Client: My target is the Obg domain of the GTPase Obg from Corynebacterium urealyticum. Where does my 82-residue minibinder sit on it?

Target: SQFVDRVVLHLKAGDGGNGCNSVRREKFMPLGGPDGGNGGHGGDIVLEVDPQVHTLLDFRFSPHVRAERGNNGAGDDRHGARGKDLTLHVPPGTVVIDEDGEVLADLVSPGQKVIVAQGGFGGLGNASLASKTRKAPGFALLGEPGEQKDVTLELKSM

Starting binder: SVLDELLESEISMEEFFEEARNIAEDLLEKYKDHPQAKKLINIFLDFLEEEKKKAEELSLKIRERVVRYFKLILKPMEEVLQ

The predicted pose of the binder on its target:
């Protein structure tokens, strides 16, 4: 097999889901209170040291890495599910380098993990934004985008 | 601010989560008569517990994310308190 000592990954962590803008629909009550749920947080991209992984070669073939989006909130106080994290397995001795050339992590111990791209926060639903003066807000907050960035993985010389 | 001081502190991850929880619980007591304010603080506390379960290994990025979300949750607090 081919040994590869350096690759660039193009990372996109999951976006947060949007908060929901909704009002309760109740029989015999034309104006219900706000019931929009919150969006879920987006998934992170995580690197984990796996001593059974010996090369960065697979990343050369699949350098675009994307974690799952958080689900949108819904009415009836239904909160969106958090997006699944995406875990990538790297050899012991992998160094993670940011776009500025700075070392973000030096991964040496089996099972060691690092978040390399953070998912975005889910947005608040209108039920979470209500107040005495604004009992049924006509708005909800959008989810935040997840991190989008490149990192370089480099195996240290032995 | 208290949150900025927490972020810059040189404490263990366990101590960090405990202090963040203490700050949120102090806010719950301060706003005990404000149901919507308590709702926002509890949204943060739920997030904190999920982050604690996830953070098996210490990471500065997790501390920064927790503080940033706490600030984001507190942002609408002024409006909700009205």
């Amino acid at each position: 097999s081919q040994f590869v000592d350096r690759v660039v990954l193009h990372l996109k962590a999951g976006d947060g889901g949007n908060g929901c803008n909704s009002v309760r629909r109740e029989k015999f009550m034309p104006l219900g209170g706000p019931d929009g749920g919150n969006g879920g947080h987006g998934g992170d991209i995580v690197l984990e040291v796996d001593p059974q992984v010996h090369t960065l070669l697979d990343f050369r073939f699949s350098p675009h890495v994307r974690a799952e989006r958080g689900n949108n909130g819904a009415g009836d106080d239904r909160h969106g599910a958090r997006g699944k994290d995406l875990t990538l397995h790297v050899p012991p001795g992998t160094v993670v380098i940011d776009e500025d050339g700075e070392v973000l992590a030096d991964l040496v111990s089996p099972g060691q993990k690092v978040i390399v791209a953070q998912g975005g926060f889910g947005g608040l639903g209108n039920a979470s934004l209500a107040s005495k003066t604004r009992k049924a807000p006509g708005f909800a907050l959008l989810g935040e985008p997840g991190e989008q960035k490149d990192v370089t993985l480099e195996l240290k010389s032995m | 601010s208290v949150l900025d001081e927490l972020l810059e502190s040189e404490i263990s991850m366990e101590e960090f989560f405990e202090e963040a929880r203490n700050i949120a619980e102090d806010l719950l007591e301060k706003y005990k008569d404000h149901p919507q304010a308590k709702k926002l603080i509890n949204i943060f506390l739920d997030f904190l517990e999920e982050e604690k379960k996830k953070a098996e290994e210490l990471s500065l990025k997790i501390r920064e994310r927790v503080v940033r979300y706490f600030k984001l949750i507190l942002k609408p607090m002024e409006e909700v308190l009205q």

Consultant: The site is mostly loops. Binder helices 3 and 4 cover the target's hydrophobic Phe121, Leu124 and Leu129, and meet charged residues such as Asp44 and Arg82. All structures and binding effects here are computed, so treat them as plausible estimates rather than measurements.

Client: The first step is Ser59Gln, in the binder loop between those helices. What happens?

Consultant: Predicted affinity is essentially unchanged. Serine has no stable partner, whereas glutamine rests against target Val114. Other contacts come and go, and the starting design remains the baseline.

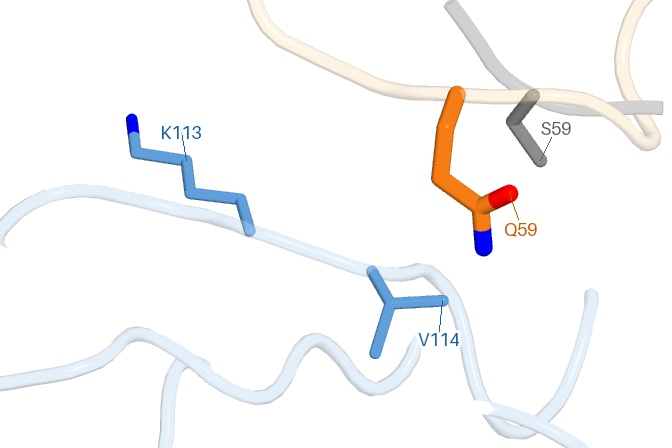
Ser59Gln near target Lys113 and Val114, with the old side chain gray, the new one orange and target residues blue. These views use one predicted model apiece and draw its polar contacts as dashes; the description keeps to bonds found in a majority of the models.

Client: What about Arg68Tyr in helix 4?

Consultant: The modelled interface deteriorates sharply. Both side chains lie against target Phe121, but only arginine forms a salt bridge with target Glu144, so the lost charge probably matters. Arg68 stays.

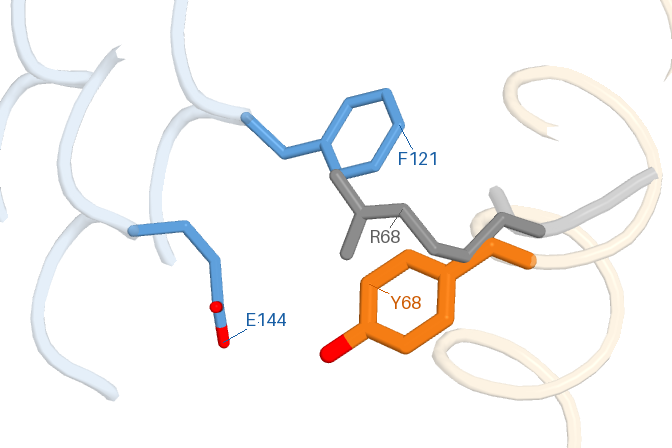
Arg68Tyr with target Phe121 and Glu144.

Client: And Arg68Tyr together with Lys54Tyr in helix 3?

Consultant: That is a poorer predicted binder, and neither change is kept. Position 54 trades salt bridges with target Asp44 and Asp85 for a hydrogen bond to Asp85 and contact with Ile115. Tyr68 now hydrogen-bonds to target Glu144. The setback is smaller than with Arg68Tyr alone, so Tyr54 may partly compensate.

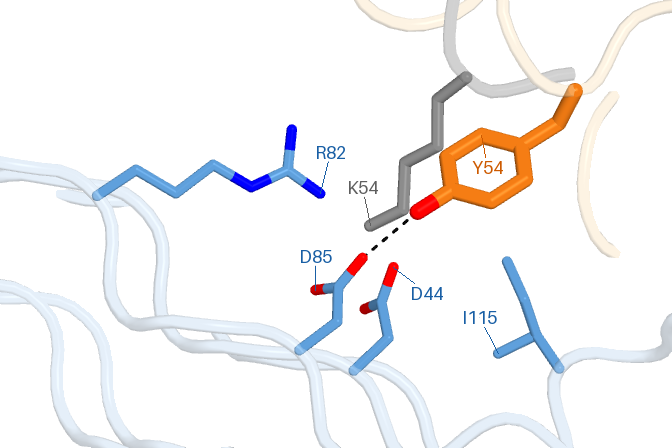
Lys54Tyr with target Asp44, Arg82, Asp85 and Ile115.

Client: How does Glu79Leu fare, near the end of helix 4?

Consultant: Predicted affinity increases, and Leu79 joins the baseline. Glutamate's salt bridge with target Arg134 gives way to packing against Phe139 and a backbone hydrogen bond to Ser131. Covering an aromatic ring plausibly offers more here than an ion pair competing with water.

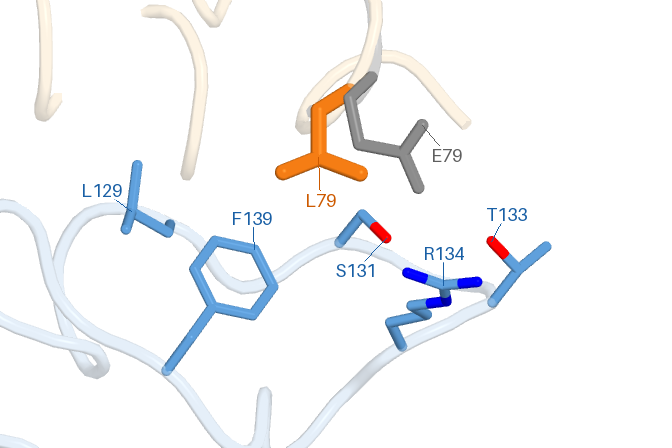
Glu79Leu with target Ser131, Arg134 and Phe139.

Client: What does Leu72Ile do in the same helix?

Consultant: It is computed to be about neutral, so Leu72 remains. Leucine only grazes target Phe121 and Glu144. Isoleucine settles against Phe121, but neighboring binder Ile73 loses target Leu124, perhaps cancelling the gain.

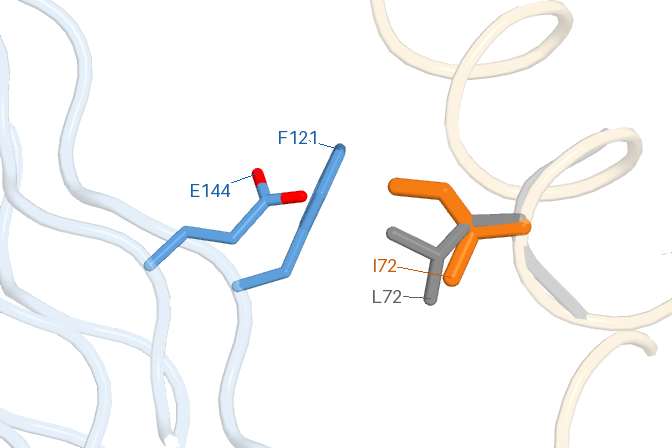
Leu72Ile beside target Phe121 and Glu144.

Client: And Arg65Tyr, earlier in helix 4?

Consultant: This change is predicted to weaken binding and is dropped. Tyrosine keeps contact with target Gln118 and Phe121 and hydrogen-bonds to the Gly119 backbone, but gives up the salt bridge with Asp44. Binder Arg68 also loses its bridge to target Glu144. The new bond apparently cannot replace those pairings.

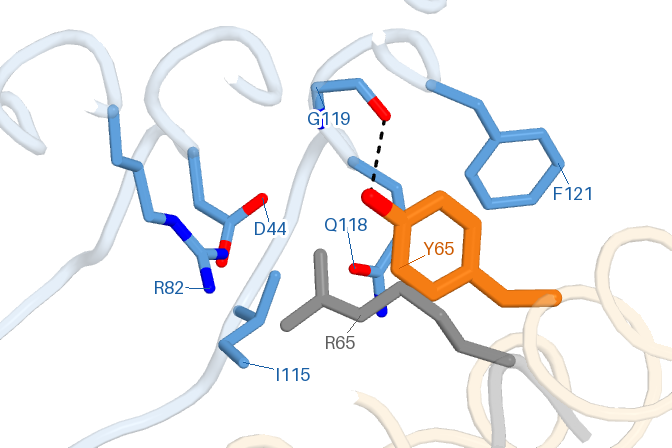
Arg65Tyr with target Asp44, Gln118, Gly119 and Phe121.

Client: What comes of Arg68Phe?

Consultant: Predicted affinity decreases, so the baseline stands. The ring still meets target Phe121, but the Glu144 salt bridge disappears. As with tyrosine, an aromatic ring seems a poor substitute for a side chain that offers both packing and charge.

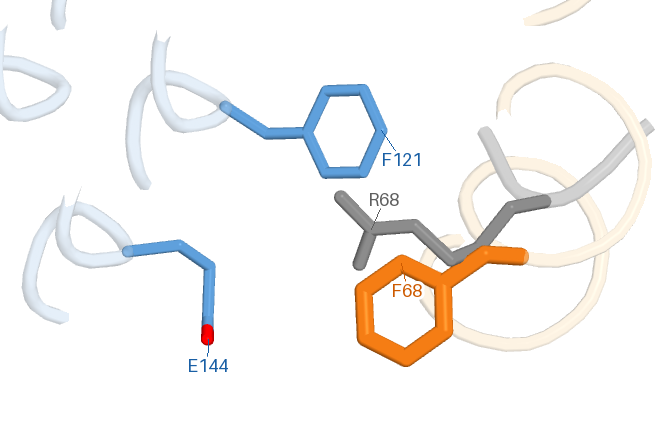
Arg68Phe with target Phe121 and Glu144.

Client: The next step pairs Tyr69Ser with Leu79Thr, both in helix 4. How does it go?

Consultant: The pair is computed to be strongly unfavorable and is discarded. In the baseline, Tyr69 lies against target His41 and Phe121, and Leu79 against target Phe139. The variant cannot be placed reliably, so its contacts are unknown. Smaller, polar side chains probably sacrifice that packing, though neither change can be blamed individually.

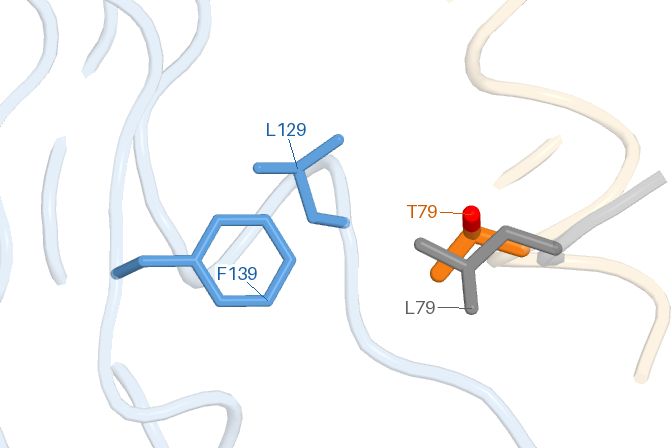
Leu79Thr with target Leu129 and Phe139.

Client: What about Glu57Gln at the end of helix 3?

Consultant: Predicted binding holds roughly steady. Glutamate brushes target Lys113 and glutamine sits more fully against it, with no evident benefit. The baseline keeps Glu57.

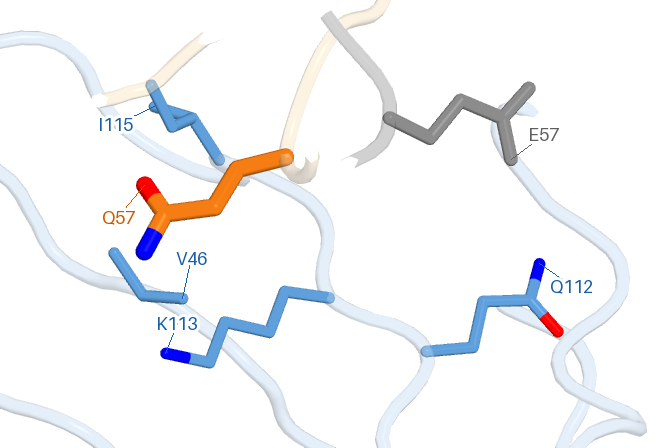
Glu57Gln near target Val46, Gln112, Lys113 and Ile115.

Client: And Lys61Pro in the connecting loop?

Consultant: The modelled interface improves, making this the new baseline. Lysine makes a backbone hydrogen bond to target Gln118 but sits near the similarly charged target Lys149. Proline only skims Gln118. Relief of repulsion, or a stiffer loop, may outweigh the lost bond.

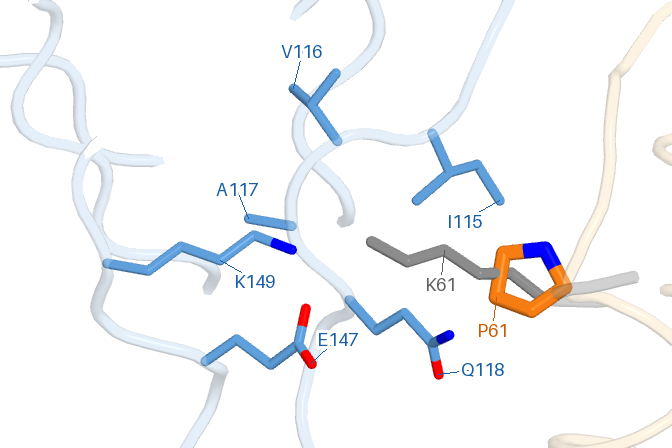
Lys61Pro with target Gln118, Glu147 and Lys149.

Client: How does Val80Trp do, at the tip of helix 4?

Consultant: It is a much poorer predicted binder, so Val80 stays. Valine nestles against target Leu129, while tryptophan also reaches Ala130 and Ser131. However, binder Lys39 loses its hydrogen bond to the target Ala127 backbone, and binder Arg65 and Leu72 lose packing. The bulky ring may shift the binder out of position.

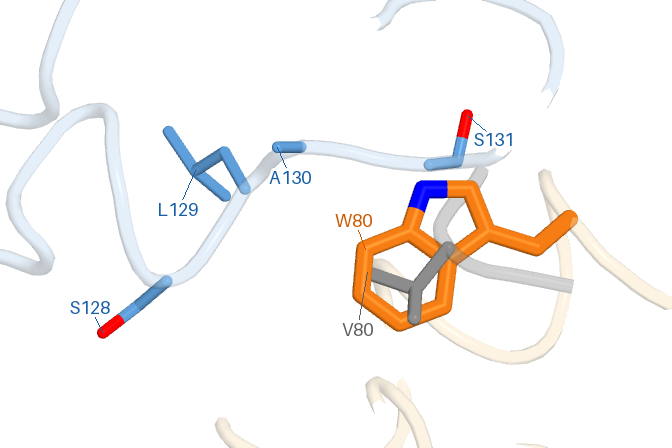
Val80Trp with target Ser128, Leu129, Ala130 and Ser131.

Client: What does Arg65Tyr do now that Pro61 is present?

Consultant: The modelled interface deteriorates again, and Arg65 is retained. Tyrosine bonds to the target Gly119 backbone as before, while the same salt bridges to target Asp44 and Glu144 vanish. That supports a role for charge at position 65.

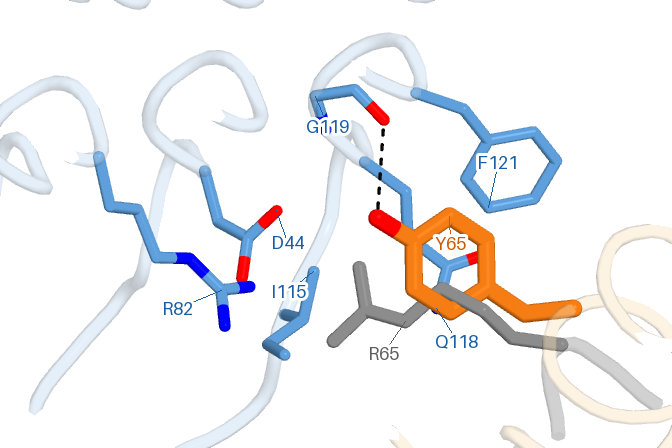
Arg65Tyr among target Asp44, Arg82, Gln118, Gly119 and Phe121.

Client: And Leu58Ile, in the connecting loop?

Consultant: It is predicted to strengthen binding and is carried forward. Leucine touches target Lys113 and Ile115, and isoleucine adds Val46 and Val114. Binder Ser59 gains a backbone hydrogen bond with target Ile115, and Arg65 swaps packing for a hydrogen bond at target Gln118. Beta-branched residues favor extended backbones, which may help the loop pair with this target strand.

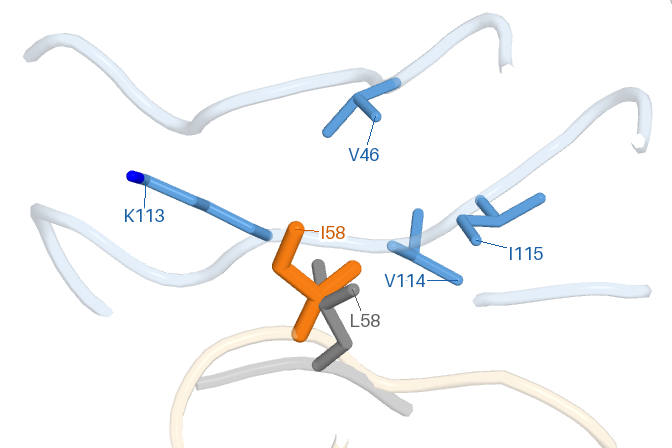
Leu58Ile with target Val46, Lys113, Val114 and Ile115.

Client: What about Ser59Gln with Leu60Tyr, just beside it?

Consultant: Predicted affinity increases slightly, and both enter the baseline. Position 59 keeps its backbone bonds to target Lys113 and Ile115 and its contact with Val114, while position 60 still leans on Ile115. Binder Arg65 regains packing against target Gln118, but the contacts do not clearly explain the gain. Ser59Gln was neutral on an earlier baseline, which cannot settle the credit here.

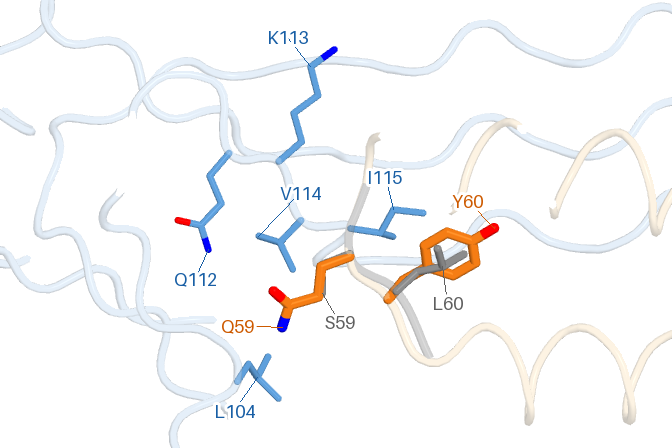
Ser59Gln and Leu60Tyr with target Leu104, Gln112, Lys113, Val114 and Ile115.

Client: Which design comes out best overall?

Consultant: The one carrying Leu58Ile, Ser59Gln, Leu60Tyr, Lys61Pro and Glu79Leu. It is a far better predicted binder than the start, with a confidently modelled interface.

Final binder: SVLDELLESEISMEEFFEEARNIAEDLLEKYKDHPQAKKLINIFLDFLEEEKKKAEEIQYPIRERVVRYFKLILKPMELVLQ

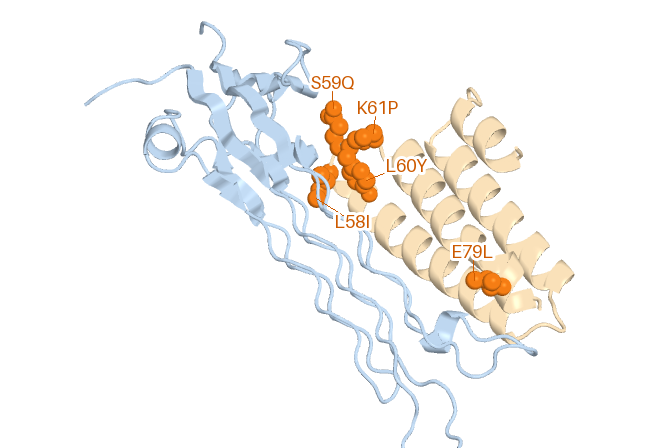
The final complex, with the target pale blue, the binder pale orange and side chains that differ from the start as orange spheres.

Client: So what does this target want from a binder?

Consultant: The predictions favor a loop that pairs its backbone with the target strand from Lys113 to Ile115, with isoleucine at binder position 58 and proline rather than lysine at 61. They also favor leucine at 79 against target Phe139, and compact valine at 80 against target Leu129.

Around target Phe121, they favor arginines at binder positions 65 and 68, combining packing with polar bonds. Arg65 pairs with target Asp44, while Arg68 pairs with target Glu144 in earlier baselines and bonds to Gln118 in the final design. Binder Phe47 and Tyr69 add aromatic packing, and Glu51 and Lys54 add salt bridges, though none of these four is changed alone.

The predictions argue against aromatic replacements for those arginines, tryptophan at 80, and small polar residues at 69 and 79 together. A side chain that adds contacts locally can still cost more elsewhere.